Client: The target is a PPC domain-containing protein from the Parcubacteria group, possibly just one domain of it. What chemical problem does the site pose?

Consultant: It mixes oily leucine, methionine and phenylalanine with charged arginine and glutamate, across helix, strand and loop. A binder has to cover the greasy parts without burying charges unpartnered.

Client: Here is the target: MRVIHQSNNTHVLAWDRGEEVLLGFREYLARQNIRAGHLTGLGAAESLEIAFYNLATKEYERRKTNYDVEILSLVGNVALMEGAPVIHMHGTFGKRDFLAFGGHIFSIVAAGACEIHLTELDGIMQREYDESTGLNLLCGMR

And the starting 93-residue minibinder: NDSDDEEDIADIEEEIKKVVKMVFDNVKHGDDADAILSAIKKILAKAKKLLAKVSSSGSSSSKSKKQEAQLEADISFLKSLIRFVKSNKQHQQ

Folding the sequences together gives this model.
Amino acid sequence: MRVIHQSNNTHVLAWDRGEEVLLGFREYLARQNIRAGHLTGLGAAESLEIAFYNLATKEYERRKTNYDVEILSLVGNVALMEGAPVIHMHGTFGKRDFLAFGGHIFSIVAAGACEIHLTELDGIMQREYDESTGLNLLCGMR
Amino acid sequence: NDSDDEEDIADIEEEIKKVVKMVFDNVKHGDDADAILSAIKKILAKAKKLLAKVSSSGSSSSKSKKQEAQLEADISFLKSLIRFVKSNKQHQQ
């Protein structure tokens, strides 16, 4: 993972071919002490793990892919849970036949490149487990 | 004492690199998550113990503050990594 640009609250990060995106991103968030932010991204992936969350079962329905895709969009936020960074990110992906698919992201292995633009927010965002959904939801202020 | 602590921090960070590789291999190949979790928790315990040692020395030097910040970031990352591996373990069966 390479830091392409960094200013006051803006970070531009890039992952090279074969690198897992979320591992390096978690490490960067921890080392920079980033406690709140939003992100967008694009690029290409050679493998994914994505999911659909089934509210009735409170379980993720996971899918792994091991073929090249375009990363058409990444959208998400970063927050703390129990003092550690968590990434909540969804993506849309284009197949070689131009069909699109997407979901909640567990893992991305970059193909050509994966690029993330992170905007850091002032203060802290927290996540806590919510019994009714079974999800770790963003907490409201105070 | 600061030079001994700096070597101990470097050892922890080398162990972190090794466990990150194990986690990456688990993502690709489905390796044993329990062994990986055990390795991460051992490193986490070492990092917490060293942070307590560095903090209890009472030094307010810029080097001591930097060492505390490094260990706090390592601990934060290891906790996030445990959560990631636990999430993958629950869904690999």

Consultant: Every structure and outcome here is computed, with predicted complexes judged at their interface, and none is measured. All mutations are in the binder, which meets the target through its first and third helices.

Client: Would H91D likely compromise the binder's hold?

Consultant: Yes, it probably would. Binder His91, in the third helix, rests against target Arg62. Aspartate might seem a natural partner for arginine, but the variant has no reliable pose. Losing the ring, or placing an acid near target Glu49, may be the cost.

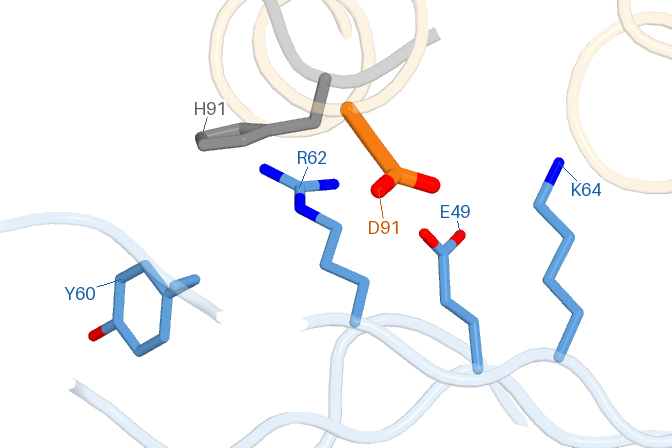
H91D beside target Glu49, Tyr60, Arg62 and Lys64, with the old side chain gray, the new one orange and target residues blue. In every panel, a dashed line is a polar contact in that particular model; the text counts only contacts that most of the models share.

Client: Is D74N/F84I a stronger binder than the start, or a weaker one?

Consultant: A weaker one, by prediction. In the third helix, Asp74 forms a salt bridge with target Arg31, and Phe84 lies against target Leu23 and Arg26. The variant gives up both a charge and a broad ring, and its placement becomes uncertain. Either loss could matter.

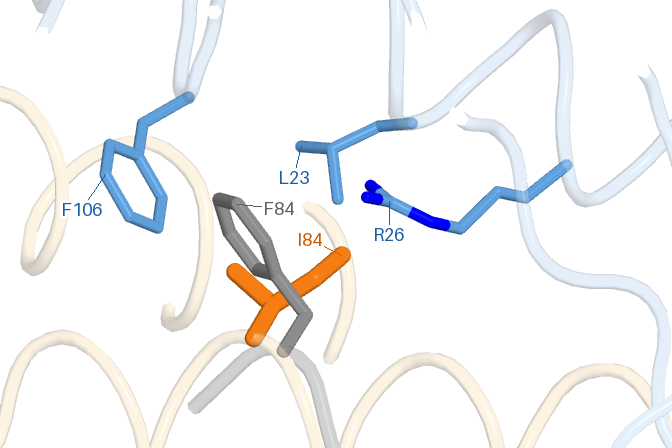
F84I with target Leu23, Arg26 and Phe106.

Client: How does S76P/R83A change binding?

Consultant: It is predicted to erode binding, leaving no dependable pose. Binder Ser76 only grazes the target, while Arg83 hydrogen-bonds to the backbone of target Met81 and leans on Met81 and Val86. Proline may distort the third helix, and alanine lacks arginine's reach.

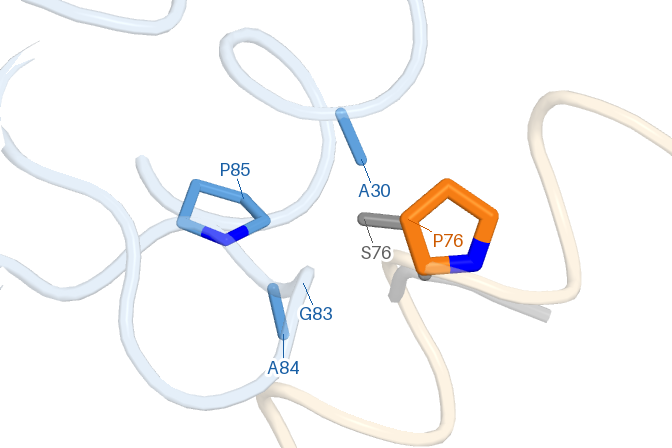
S76P with target Ala30, Gly83, Ala84 and Pro85.

Client: Would E13Q/L81F loosen the hold?

Consultant: Probably, yes. Glu13, in the binder's first helix, pairs with target Arg31, and glutamine cannot supply that charge. Leu81, in the third, only brushes target Leu23. With the variant's position unresolved, the blame cannot be divided.

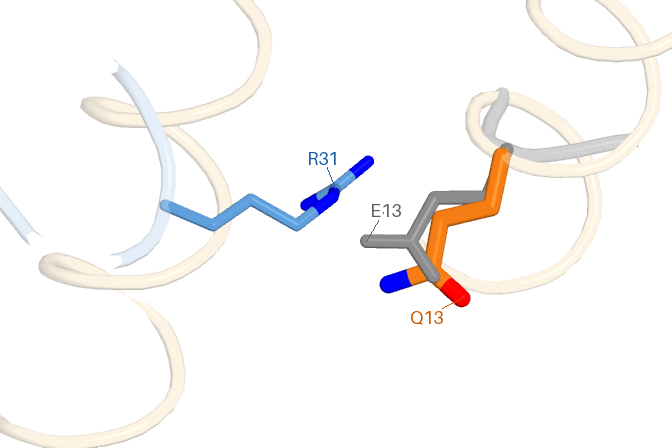
E13Q near target Arg31, with the variant laid onto the earlier design's pose.

Client: And E13Q/L81R, stronger or weaker?

Consultant: Weaker than the start in the model, again without a trustworthy pose. Binder position 81 now brings a positive charge toward target Leu23. The shared loss of Glu13's salt bridge is a suspect, but both variants also replace Leu81.

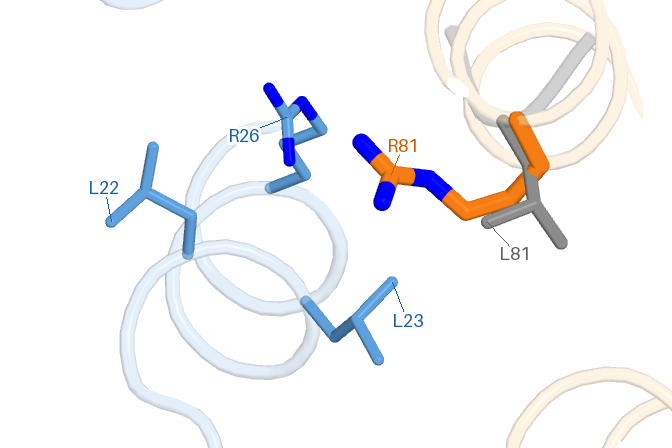
L81R near target Leu22, Leu23 and Arg26, with the variant laid onto the earlier design's pose.

Client: What does V27K do to binding?

Consultant: It lowers predicted binding. Val27, in the first helix, scarcely meets target Ser107, and the lysine variant cannot be placed reliably. So faint a contact does not explain the loss.

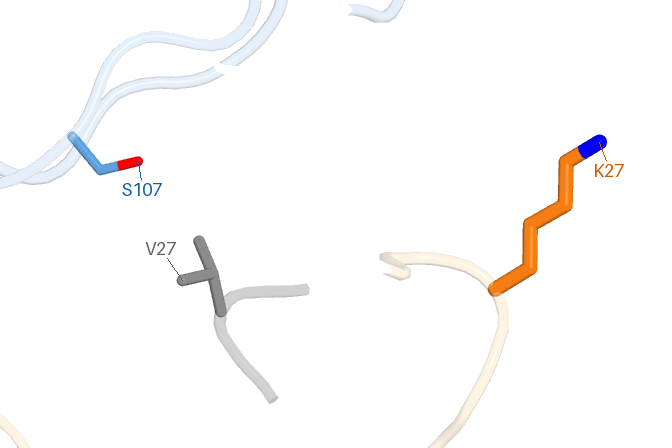
V27K near target Ser107, with the variant laid onto the earlier design's pose.

Client: Would S80W put the hold at risk?

Consultant: Yes, a looser hold is expected. Ser80, in the third helix, nestles against target Pro85 and hydrogen-bonds to its backbone. Tryptophan removes the hydroxyl and probably needs more room than exists there. No convincing pose emerges.

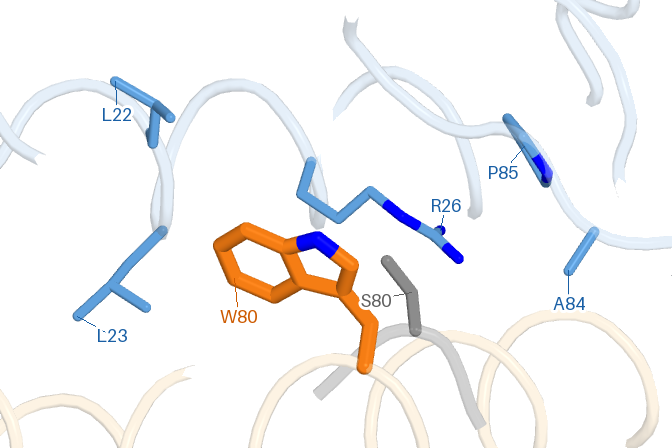
S80W with target Leu22, Leu23, Arg26, Ala84 and Pro85.

Client: Which describes S87W, stronger or weaker?

Consultant: Weaker, as modelled. Ser87, farther along that helix, hydrogen-bonds to target Arg62 through both backbone and side chain. A bulky ring may disturb that close approach, though the variant's pose is too uncertain to tell.

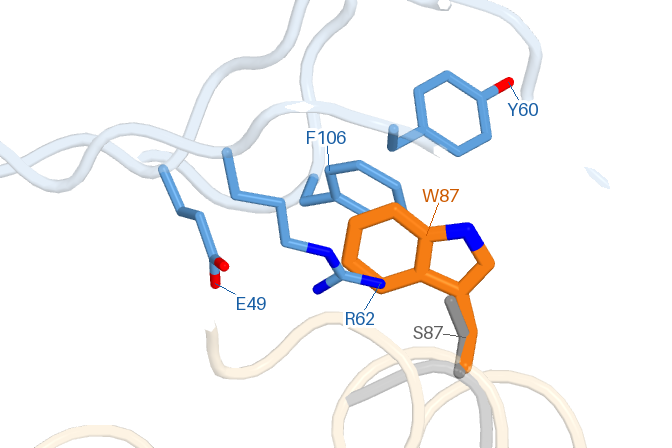
S87W near target Glu49, Tyr60, Arg62 and Phe106, with the variant laid onto the earlier design's pose.

Client: How does R83F affect binding?

Consultant: It boosts predicted binding greatly. Arginine's hydrogen bond to target Met81 goes, but phenylalanine lies against target Met81, Glu82 and Ala84. Binder Ser80 also gains hydrogen bonds to target Arg26, and the backbone of binder Val27 gains one to target Lys64. A flat, nonpolar ring apparently suits this patch better than a flexible, charged chain. This becomes the best design so far.

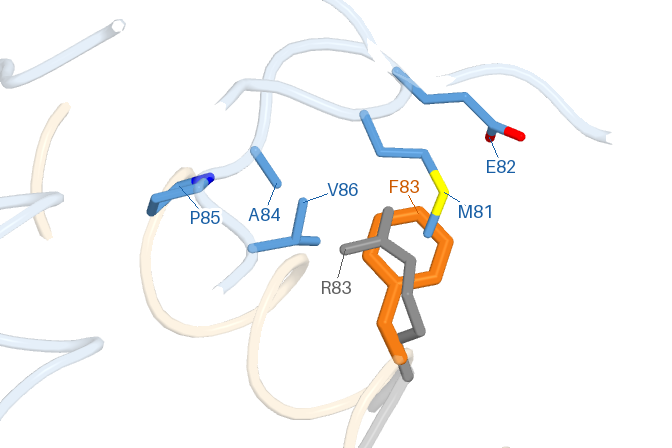
R83F with target Met81, Glu82, Ala84, Pro85 and Val86.

Client: Would adding S87D/Q90G compromise that hold?

Consultant: Unlikely; it would probably tighten. Binder Asp87 keeps serine's backbone hydrogen bond to target Arg62 and adds packing against target Phe106. Gln90 has no lasting contact, while glycine there just reaches Arg62. An acid may be welcome among the target's arginines, but no salt bridge appears, and neither mutation is isolated. Both carry forward.

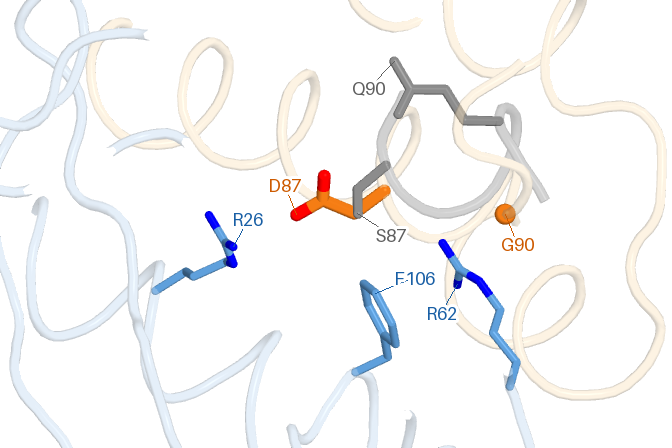
S87D/Q90G with target Arg26, Arg62 and Phe106.

Client: Is V27Y/N88M stronger or weaker than the best design so far?

Consultant: The prediction is weaker. Binder Tyr27 settles against target Ser107, but valine's backbone hydrogen bond to target Lys64 is gone. Met88, in the third helix, skims target Glu49 and Arg62 as asparagine does, and loses a faint touch on Phe106. The added bulk seems to buy little.

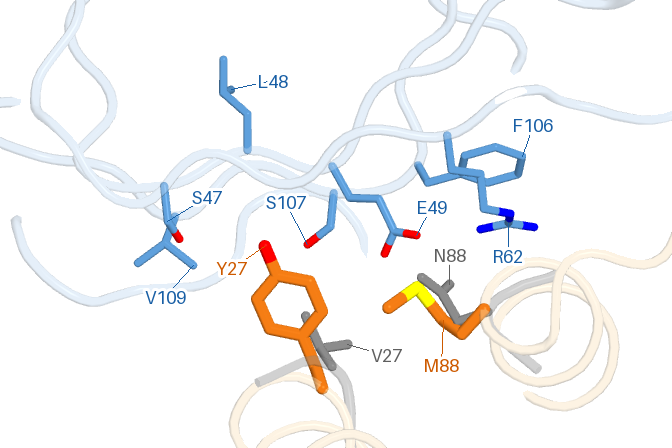
V27Y/N88M with target Ser47, Leu48, Glu49, Arg62, Phe106, Ser107 and Val109.

Client: What is the effect of F24K?

Consultant: It leaves predicted binding about as is. In the first helix, Phe24 rests on target Glu20, whereas lysine rests on target Leu23, and binder Val27 loses its bond to target Lys64. Neither the ring nor that bond looks essential. The mutation is not kept.

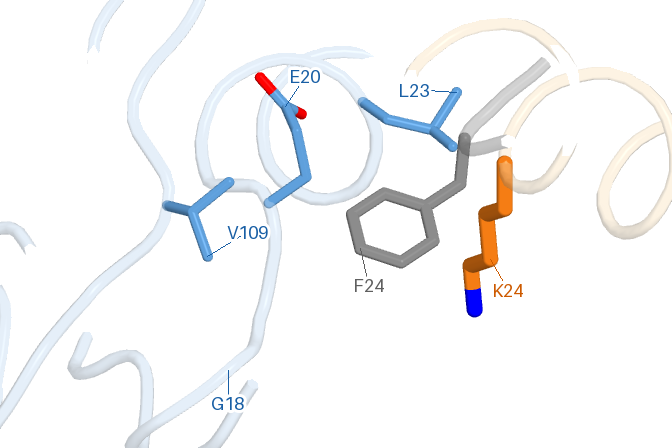
F24K with target Gly18, Glu20, Leu23 and Val109.

Client: Would S80Q weaken the hold?

Consultant: Yes, and severely, by prediction. Binder Ser80 now hydrogen-bonds to both target Arg26 and the Pro85 backbone. Glutamine can form such bonds too, but is probably too long for the gap, and the variant finds no credible pose.

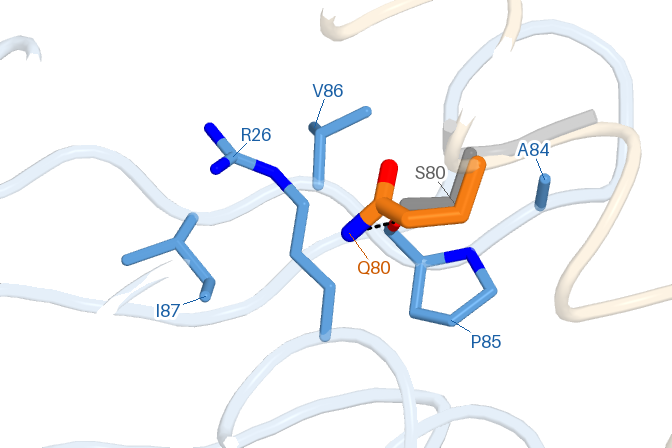
S80Q with target Arg26, Ala84, Pro85, Val86 and Ile87.

Client: Does S80D/F84M come out stronger or weaker?

Consultant: Far weaker in the model, with no settled pose. Aspartate is short, but cannot donate a hydrogen bond to target Pro85 as serine can. Methionine replaces the ring lying on target Leu22, Leu23 and Arg26. The result fits a need for serine at binder position 80, though F84M may contribute.

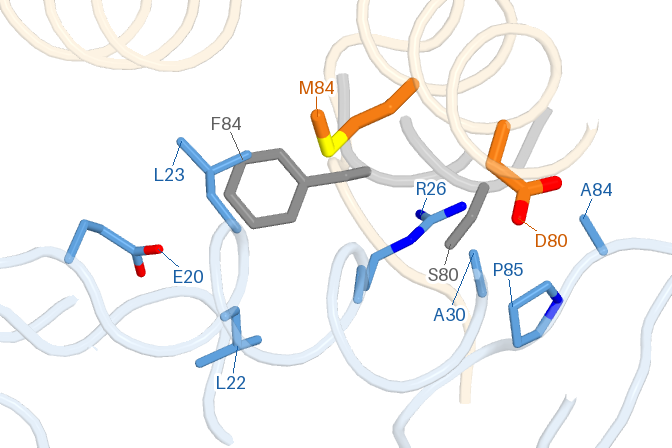
S80D/F84M with target Glu20, Leu22, Leu23, Arg26, Ala30, Ala84 and Pro85.

Client: How does Q92V alter binding?

Consultant: Predicted binding stays much the same. Near the binder's C-terminus, neither glutamine nor valine keeps up a contact with the target, which probably explains the indifference. Gln92 stays.

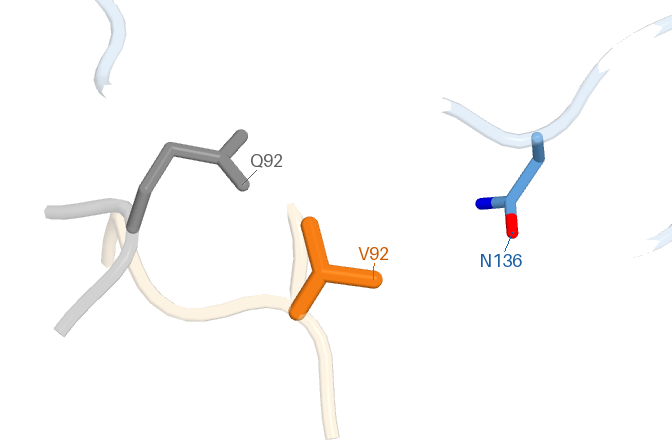
Q92V near target Asn136, with the old binder laid onto the new pose.

Client: Would F24Q/F77W cost the binder its grip?

Consultant: Unlikely; the hold probably stays the same. Binder Gln24 shifts from target Glu20 to Leu23. Trp77, in the third helix, keeps phenylalanine's contact with target Arg26 and Glu27 and extends to Leu23. Binder Asp87 gains a salt bridge with target Arg26, while binder Val27 loses its bond to Lys64. The extra contacts bring no net gain, so neither mutation is kept.

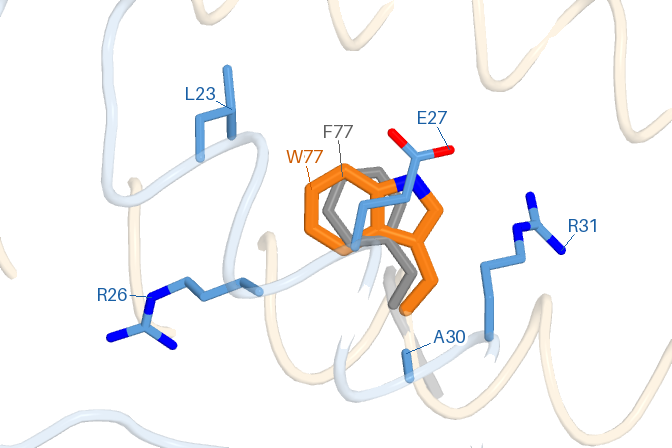
F77W with target Leu23, Arg26, Glu27, Ala30 and Arg31.

Client: Which better describes F24D/S76A, stronger or weaker?

Consultant: Stronger, as predicted, and it becomes the best design so far. Binder Asp24 only brushes target Glu20 and Leu23, and Ala76 keeps serine's light contact with target Ala30, Gly83, Ala84 and Pro85. Binder Lys28 gains a hydrogen bond to the target Gly18 backbone as Val27 loses its bond to Lys64. Alanine favors helices and may suit those nonpolar neighbors, but the credit cannot be assigned to either mutation.

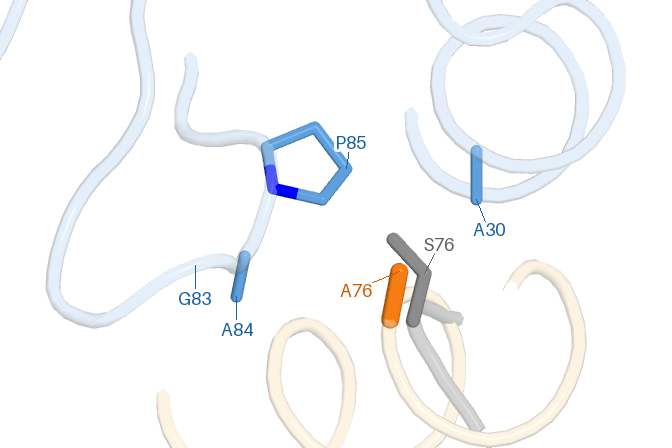
S76A with target Ala30, Gly83, Ala84 and Pro85.

Client: What does V27N/F84E do to binding?

Consultant: It sharply erodes predicted binding. Binder Glu84 forms a salt bridge with target Arg26 but gives up phenylalanine's packing on Leu22 and Leu23. Binder Ser80 loses its hydrogen bonds to Arg26, and binder Val23 comes off target Leu23. Asn27, like valine, stays at the fringe. A charge pair seems poor payment for that nonpolar cover, although V27N may share the blame.

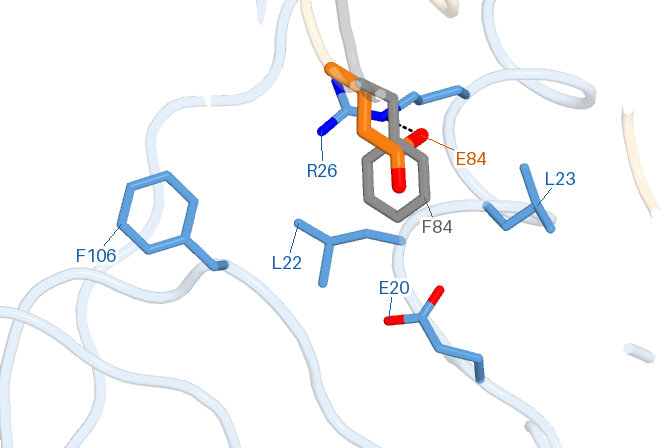
F84E with target Glu20, Leu22, Leu23, Arg26 and Phe106.

Client: Would D74H/D87Q compromise the hold?

Consultant: Yes, it likely would. Binder His74 loses aspartate's salt bridge with target Arg31 and finds no steady partner, while Gln87 keeps the contacts with target Arg62 and Phe106. That points toward position 74, though both mutations remove negative charge from an arginine-rich interface.

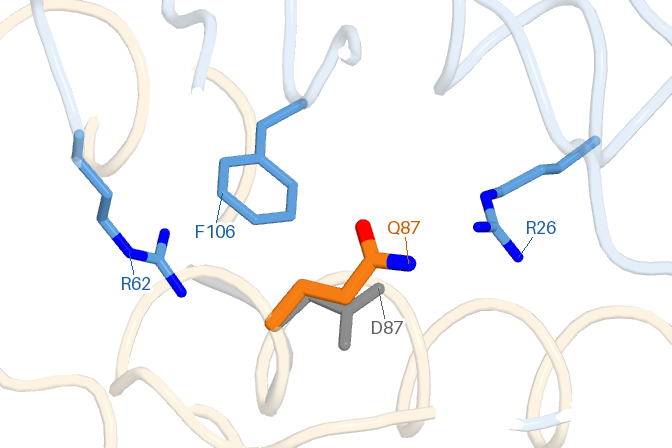
D87Q with target Arg26, Arg62 and Phe106.

Client: Which design is best overall?

Consultant: The one carrying F24D/S76A/R83F/S87D/Q90G. It is predicted to bind far better than the start, with a confidently modelled interface.

Its sequence is: NDSDDEEDIADIEEEIKKVVKMVDDNVKHGDDADAILSAIKKILAKAKKLLAKVSSSGSSSSKSKKQEAQLEADIAFLKSLIFFVKDNKGHQQ

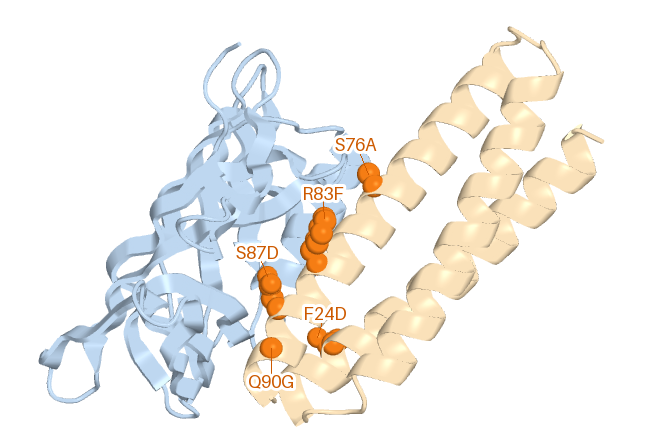
The whole final complex, with the target pale blue, the binder pale orange and side chains that differ from the start as orange spheres.

Client: So what does this target want from a binder?

Consultant: The predictions favor a small hydrogen-bonding residue flanked by aromatic rings on the third helix. Binder Ser80 fits between target Arg26 and Pro85. Phe83, the clearest single gain, covers target Met81, Glu82, Ala84 and Val86. Phe84 covers target Leu22, Leu23 and Arg26, and Phe77 lies on Arg26 and Glu27.

Around that core, they favor acids at binder positions 13 and 74 facing target Arg31, though that evidence comes from paired mutations. Binder Asp87 meets target Arg62 and Phe106, and His91 hydrogen-bonds to target Glu49. From the first helix, Val20 and Val23 rest on target Leu23, and Lys28 reaches target Gly18 and Val109. Binder position 24 accepts varied polar residues, and 92 seems to matter little.

They argue against larger or acidic residues at binder position 80, tryptophan at 87, aspartate at 91 and lysine at 27. More tentatively, they disfavor proline at 76 and giving up the ring at 84, even in exchange for a salt bridge.